# Recognition of PuuR by an antibody Fv

The target is the HTH-type transcriptional regulator PuuR from Gordonia insulae, and the binder is an antibody Fv. All structures here are computed, as is every verdict on whether a mutation strengthens, weakens or preserves binding; nothing is measured. Numbering runs sequentially along each chain, without antibody conventions.

Target sequence: MERLNEGVENQPTDGGRENPAPLGAALRVARRARALTLQQVASAVGISASALSQIENGKTQPTMKRLYDLVEFLDVPLDEVFGGGVDVEVGSVLVSRTGDHTEIALEDGVVWKQINPPDESHTEVLVVDYPPGARTSDSTEFIRHRGRETGYVLSGTLVIELGEVIHTISRGDSITFDSSVPHRVSNPHEVAAQAVWVTFAHNAPVR

Starting design: VH: QVQLQQSGPELVRPGVSVKISCKGSGYSLLDADSHWVKQSHAESLEWIGVIVPRYNLLNYNQKFKDKATMTVDISSSTAYLELARLTSEDSAIYYCARYDLEEPPTKYWGQGTLVTVSS VL: DIVMTQTPKFLLVSAGDKVTITCKASQSIKKAITWYQQKPGQSPKLLIYYASNRFAGVPDRFTGSGYGTDFTFTISTVQAEDLAVYFCQQLQEYPPTFGGGTKVEIK

Structure prediction before any mutation:
Amino acid sequence: MERLNEGVENQPTDGGRENPAPLGAALRVARRARALTLQQVASAVGISASALSQIENGKTQPTMKRLYDLVEFLDVPLDEVFGGGVDVEVGSVLVSRTGDHTEIALEDGVVWKQINPPDESHTEVLVVDYPPGARTSDSTEFIRHRGRETGYVLSGTLVIELGEVIHTISRGDSITFDSSVPHRVSNPHEVAAQAVWVTFAHNAPVR
Amino acid sequence: QVQLQQSGPELVRPGVSVKISCKGSGYSLLDADSHWVKQSHAESLEWIGVIVPRYNLLNYNQKFKDKATMTVDISSSTAYLELARLTSEDSAIYYCARYDLEEPPTKYWGQGTLVTVSS
Amino acid sequence: DIVMTQTPKFLLVSAGDKVTITCKASQSIKKAITWYQQKPGQSPKLLIYYASNRFAGVPDRFTGSGYGTDFTFTISTVQAEDLAVYFCQQLQEYPPTFGGGTKVEIK
């Protein structure tokens, strides 16, 4: 499957930085490829057709939960919404430079940066920026998706809610869990946070 | 309305400890980021650390890790800063500050507590 | 630790002048910078957060800008009541360090 758009920055900028990767366009391409209407997709994920149209046209940014809901319903690999990458047809060493990573801007200023090229291992490696006060969604929404993930904190502090248990992890700490467990990641603090997240395909028959 | 009231000035001898209080009203200390800041002179602010009870966050500036101890008493809505083995270099104004994640985000400061270490 | 280099250290200006204060971070802090005003005998007061957002009640003459390592705070037409020390603080990583401060005096 050919990648959607190269990382072209089209999100609003503050301070002059440009961010590539029109997430909305990738979602629209995926929806239309499956012959689904705005209303059909919007209804399935619990939003209005107008709200979905605004996301597709880049007028608004989705929450992390909303993005996962859309990706799950459309049955689209996450790397397709990043749009671009390097060709990995050859078994050579692949270096991805800081300026070449595709970024996706989400609500509350959260930024996902894909740092690994797509491959058949179904491993996603993201560096995620959590500005001060960033939350994955409102206080009542938890995320779940297929796979198993490990987070490692590069700077700051993150709050990870797994079910009813709260885990606080800081620089140098790691956490590993089954992504199908309801979870919520937030930075409710005044200082920004940054973490690496590695997600693996989960093939266990029962969990 | 959020207000932070700090304990009064301290005049102490070298080598002793002091404990500064910061009593809040108008919100729960459980969810607030409680910061402590040292001001040695008008143009020198240093962050000492932050404590947040709900998230078990306790983070010290490494410079102050052997000098300062932060605690909270949620039932009285009071945060504490204890300074150990005081020297003249510890003479300063100490502020508590609380970060409130509202729209817009808000930061409240106590009035400051002057600590003077006499020789 | 991220070093915040704040310039100038002091300014002596007349009412109505434009004041420009800069902070340079030793590494990128994106937009994670806050500006404070501390009037004589008072505790610090939040003016600008996240590089360019004015806090509620802060007059329009106070503005902030910048991204990455270079940040600017401006008072477009300074007034007598703006006599204070101004500080930047980075909020990108712990410890959230302050700039060295700028004392603004009015002639």

The starting design sits over the target loop from Pro188 to Ala192. Heavy-chain Asp33, Val52, Tyr55, Leu57 and Tyr99 surround target His189, while heavy-chain His35 and Lys107 meet target Glu190 with a hydrogen bond and a salt bridge. Light-chain Leu91, Tyr94 and Pro96 enclose target Val191. To one side, light-chain Lys30 pairs with target Asp129, and heavy-chain Leu101 rests against target Gly133, Arg135 and Pro188.

Each design is compared with the parent sequence, the best found up to that point.

## 1. Light-chain Y94L

Light-chain Tyr94, in CDR-L3, lies against target Gly156 and Val191. Replacing it with leucine brings a predicted loss. The variant cannot be placed reliably, so its contacts are unknown. A flat ring may cover the exposed glycine backbone better than a branched side chain can.

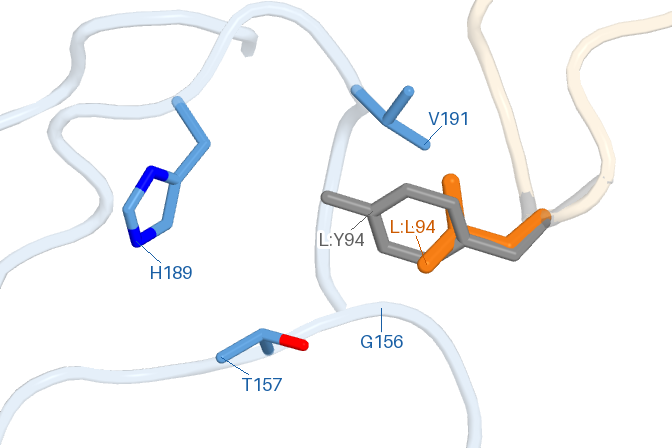
Light-chain Y94L is laid onto the parent pose near target Gly156, Thr157, His189 and Val191, with the old side chain gray, the new one orange and target residues blue. These views use one predicted model apiece and draw its polar contacts as dashes; only those that persist from model to model count as bonds in the text.

## 2. Light-chain L91N

Light-chain Leu91, also in CDR-L3, touches target Glu190 and Val191 and forms a backbone-to-backbone hydrogen bond with Ala192. With asparagine here, predicted binding falls. The pose is again uncertain, but a polar amide is plausibly a poor neighbor for the valine's methyl groups.

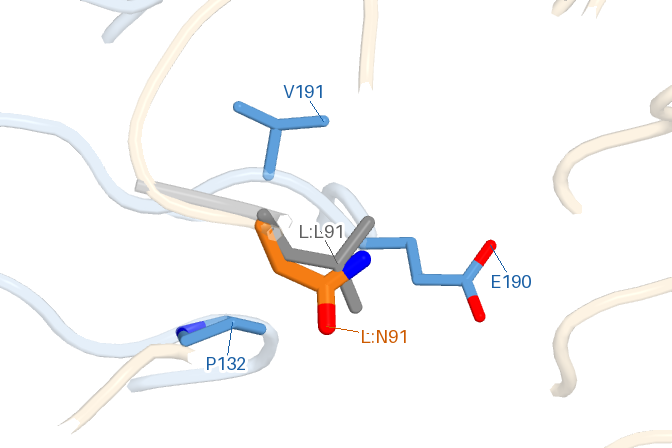
Light-chain L91N is shown with target Pro132, Glu190 and Val191.

## 3. Heavy-chain P105R

Heavy-chain Pro105, in CDR-H3, has no lasting contact with the target. Arginine gives a large predicted gain, and this design becomes the parent sequence.

The arginine only grazes target Pro132. The backbone of heavy-chain Leu101 gains a hydrogen bond to target Arg135, while heavy-chain Asp33 and Tyr55 give up some contacts. These changes hardly explain so large an effect. Removing proline may let the loop settle differently, or the positive charge may offset its acidic residues.

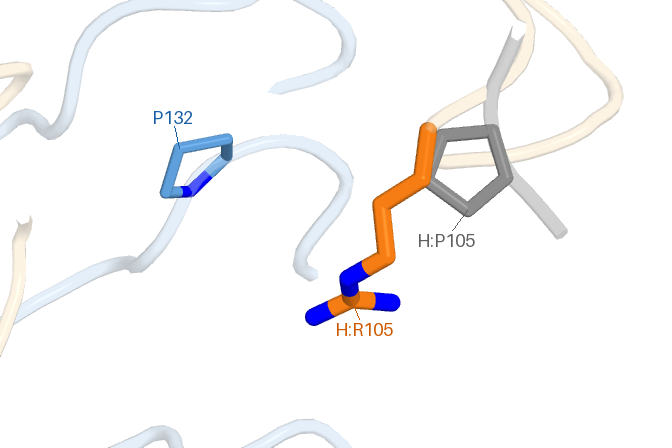
Heavy-chain P105R is shown with target Pro132.

## 4. Heavy-chain L57W

In the new parent sequence, heavy-chain Leu57 of CDR-H2 contacts target Thr168. Tryptophan produces a predicted gain and is carried forward. The indole spans target Thr157, Thr168 and His189, probably helping by linking the strand surface to the central histidine.

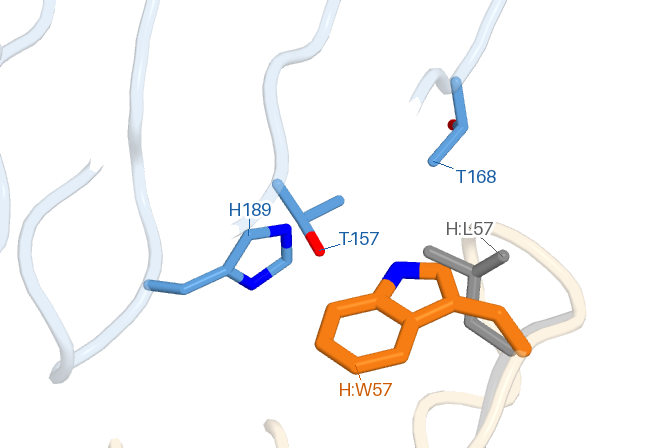
Heavy-chain L57W is shown with target Thr157, Thr168 and His189.

## 5. Heavy-chain K107R

Heavy-chain Lys107, in CDR-H3, lies along target Glu190 and forms a salt bridge with it. The exchange for arginine registers as a predicted loss. Both interactions survive, so the contacts offer no clear cause. The broader guanidinium group may fit less comfortably than lysine's compact tip.

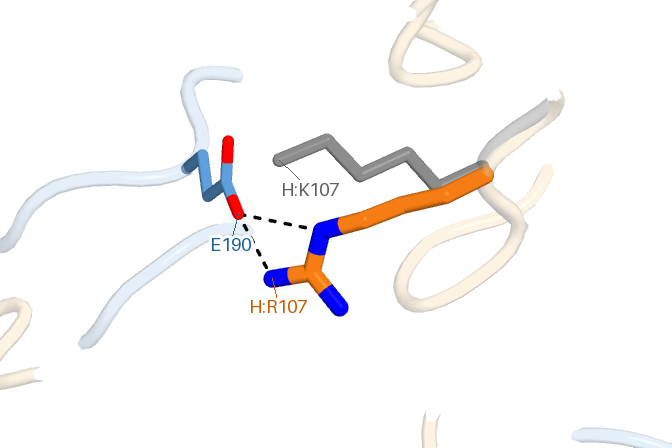
Heavy-chain K107R is shown with target Glu190, the old binder laid onto the new pose.

## 6. Heavy-chain E102W

Heavy-chain Glu102, in CDR-H3, just brushes target Arg135. Tryptophan leaves predicted binding about the same, and the parent sequence stands. The ring finds no steady partner. Heavy-chain Tyr55 gains a backbone hydrogen bond to target Thr168, while heavy-chain Arg105 loses one it can make to the backbone of target Pro132. The position appears peripheral.

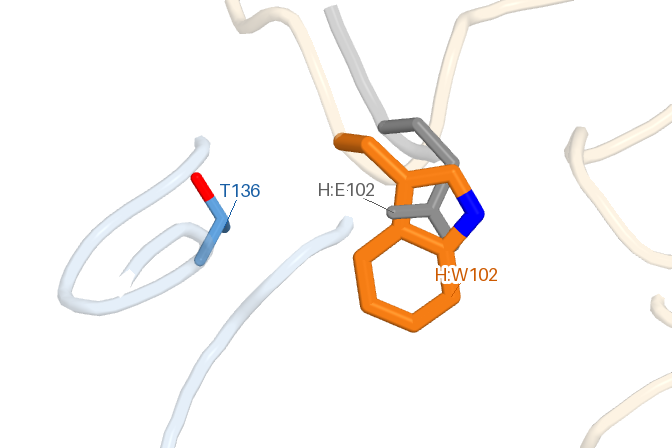
Heavy-chain E102W is shown with target Thr136.

## 7. Light-chain Y94P

Light-chain Tyr94, still covering target Gly156 and Val191, now becomes proline. The predicted loss is large, and no dependable pose emerges. Like leucine, proline lacks the aromatic face, and its constrained backbone may also distort CDR-L3.

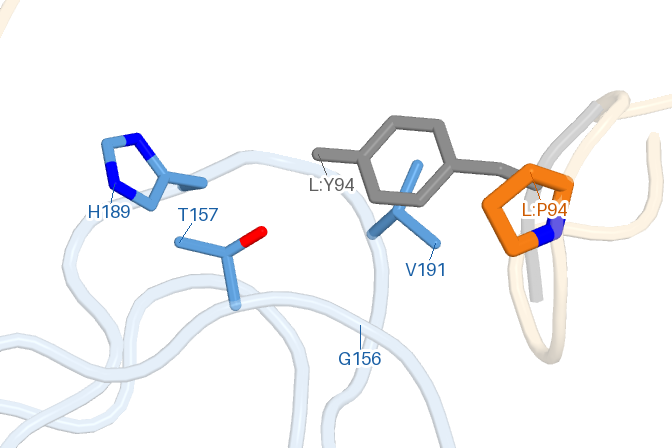
Light-chain Y94P is laid onto the parent pose near target Gly156, Thr157, His189 and Val191.

## 8. Heavy-chain E103D

Heavy-chain Glu103, in CDR-H3, makes only glancing contact with target Arg135. Shortening it to aspartate results in a predicted loss. The faint contact persists, while heavy-chain Trp57 loses its hold on target His189 and gains a hydrogen bond to Ser170. The effect may be indirect, since nothing at the mutated position accounts for it.

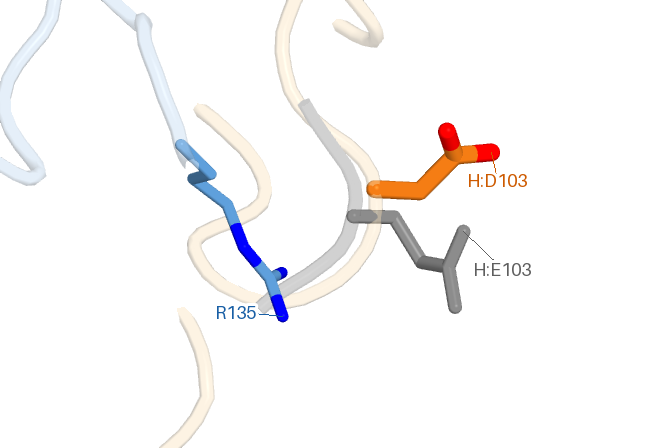
Heavy-chain E103D is shown with target Arg135.

## 9. Heavy-chain Y99R

Heavy-chain Tyr99, in CDR-H3, presses against target His189 and Glu190. Predicted binding is essentially unchanged with arginine, so tyrosine stays.

Arginine keeps both contacts and adds a hydrogen bond to the backbone of target Pro188. The pose shifts, however, and the losses include the bond from heavy-chain Asp33 to target His189 and the contact of heavy-chain Tyr55 with that residue. Gains and losses seem to cancel.

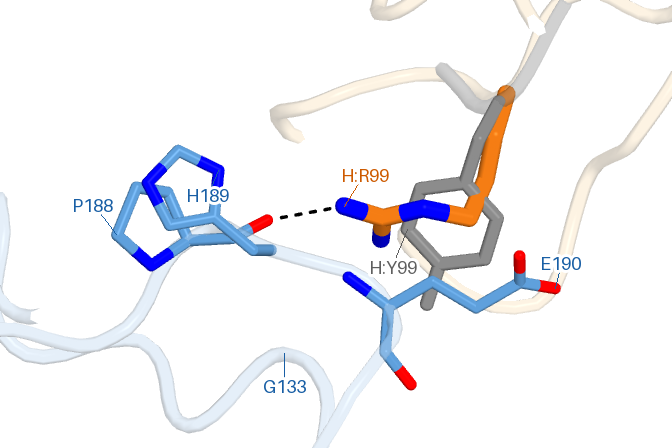
Heavy-chain Y99R is shown with target Gly133, Pro188, His189 and Glu190, the old binder laid onto the new pose.

## 10. Light-chain L91N

Asparagine again replaces light-chain Leu91, which contacts target Glu190, Val191 and Ala192, this time alongside heavy-chain P105R/L57W. A predicted loss follows. The backbone hydrogen bond to Ala192 remains, but the packing against Glu190 and Val191 disappears, suggesting that the nonpolar side chain matters in its own right.

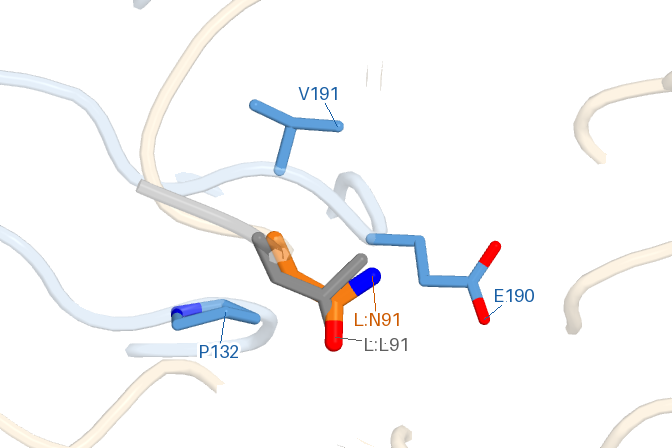
Light-chain L91N is shown with target Pro132, Glu190 and Val191.

## 11. Heavy-chain W57Y

Heavy-chain Trp57 stretches across target Thr157, Thr168 and His189. Substituting tyrosine lowers predicted binding. The smaller ring touches both threonines and hydrogen-bonds to Thr157, but no longer meets His189. The new bond apparently does not compensate for losing the histidine.

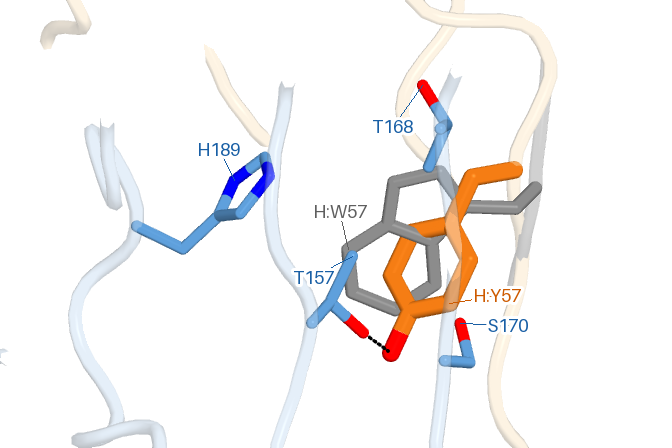
Heavy-chain W57Y is shown with target Thr157, Thr168, Ser170 and His189.

## 12. Heavy-chain V52S

Heavy-chain Val52, in CDR-H2, now sits at the very edge of contact with target His189. Serine yields a predicted gain and joins the parent sequence.

Its own contact is equally faint, but heavy-chain Tyr55 now lies against target Pro188, and heavy-chain Trp57 hydrogen-bonds to target Ser170. A smaller residue may give these rings room to settle. Both contacts also appear with heavy-chain E103D, however, so they cannot be the whole explanation.

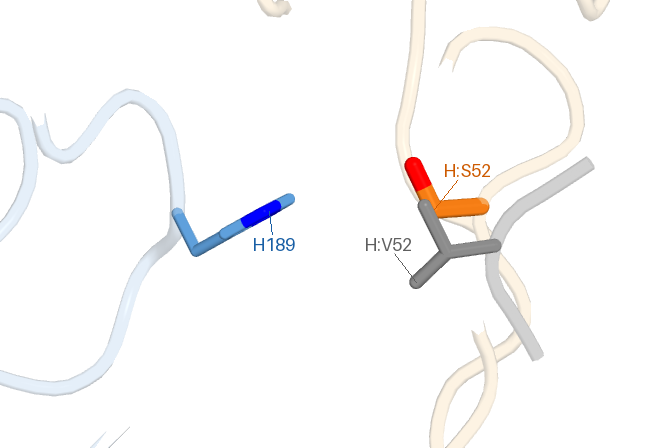
Heavy-chain V52S is shown with target His189.

## 13. Heavy-chain W57L

Heavy-chain Trp57, touching target Thr157, Thr168 and His189 and bonded to Ser170, reverts to leucine. There is no appreciable predicted change, and tryptophan is retained.

With heavy-chain Ser52 nearby, leucine contacts target Thr157 and His189, which it does not in the parent sequence of design 4. Across the variants at this position, reaching His189 seems to count for more than being aromatic.

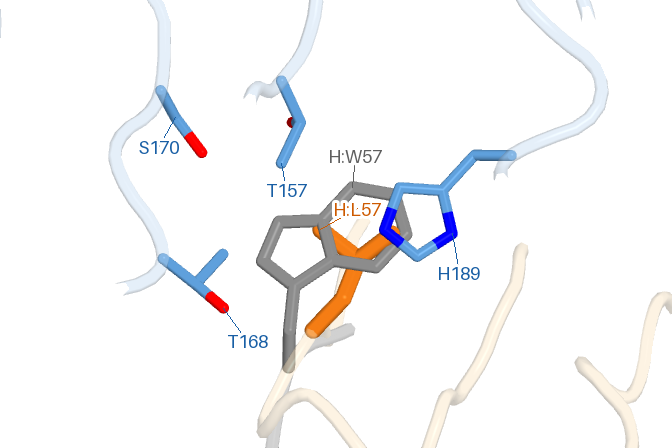
Heavy-chain W57L is shown with target Thr157, Thr168, Ser170 and His189.

## 14. Heavy-chain L101S

Heavy-chain Leu101, in CDR-H3, touches target Pro188 and hydrogen-bonds to Arg135 through its backbone. Serine proves neutral for predicted binding and is not adopted. It contacts target Gly133 and Pro188 and bonds to Arg135, which also forms a salt bridge with heavy-chain Glu102. These polar interactions may make up for the lost nonpolar bulk.

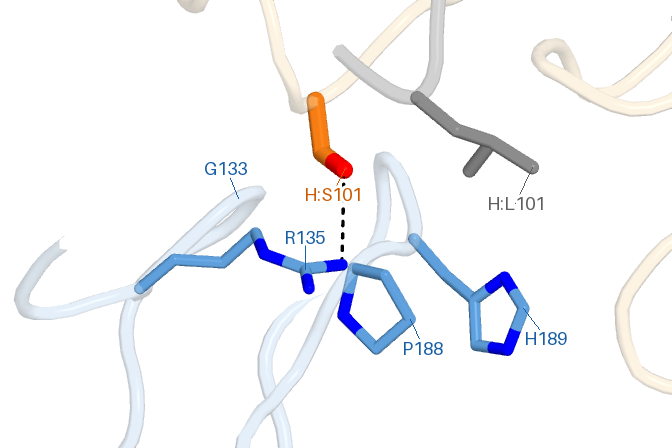
Heavy-chain L101S is shown with target Gly133, Arg135, Pro188 and His189.

## The resulting design

The best design is that of step 12, carrying heavy-chain V52S/L57W/P105R and the original light chain. It shows a large predicted gain over the start, and its interface is modelled with confidence.

Final sequence: VH: QVQLQQSGPELVRPGVSVKISCKGSGYSLLDADSHWVKQSHAESLEWIGVISPRYNWLNYNQKFKDKATMTVDISSSTAYLELARLTSEDSAIYYCARYDLEEPRTKYWGQGTLVTVSS VL: DIVMTQTPKFLLVSAGDKVTITCKASQSIKKAITWYQQKPGQSPKLLIYYASNRFAGVPDRFTGSGYGTDFTFTISTVQAEDLAVYFCQQLQEYPPTFGGGTKVEIK

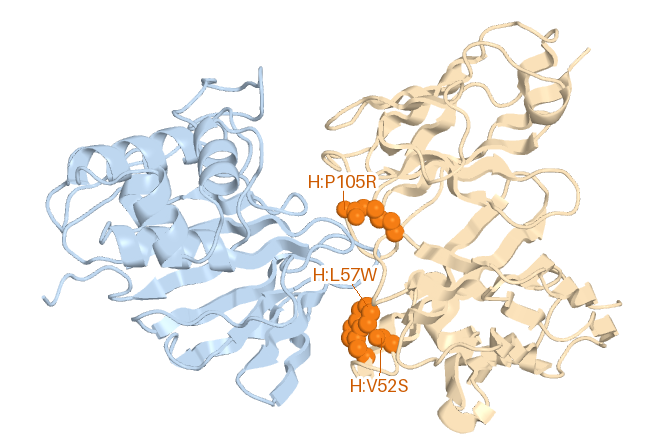
The whole final complex is shown with the target pale blue, the binder pale orange and the mutated side chains as orange spheres.

## What this target wants from a binder

The predictions favor a close grip on target His189, Glu190 and Val191. Around the histidine, they favor a hydrogen bond from heavy-chain Asp33, the ring of heavy-chain Tyr55, and a side chain at heavy-chain 57 that reaches it: tryptophan, or leucine when the small Ser52 is present. Target Glu190 prefers lysine to arginine at heavy-chain 107, and heavy-chain 99 accepts tyrosine or arginine. Target Val191 is best enclosed by nonpolar light-chain Leu91 and aromatic Tyr94, with Pro96 alongside. The salt bridge from light-chain Lys30 to target Asp129 persists, though it is never tested by mutation.

In heavy-chain CDR-H3, the predictions strongly favor arginine over proline at 105 despite little direct contact, and they tolerate serine at 101 and tryptophan at 102. They disfavor aspartate at heavy-chain 103, tyrosine at heavy-chain 57, asparagine at light-chain 91, and leucine or especially proline at light-chain 94. An extra hydrogen bond is not expected to help when it costs contact with the target's central loop.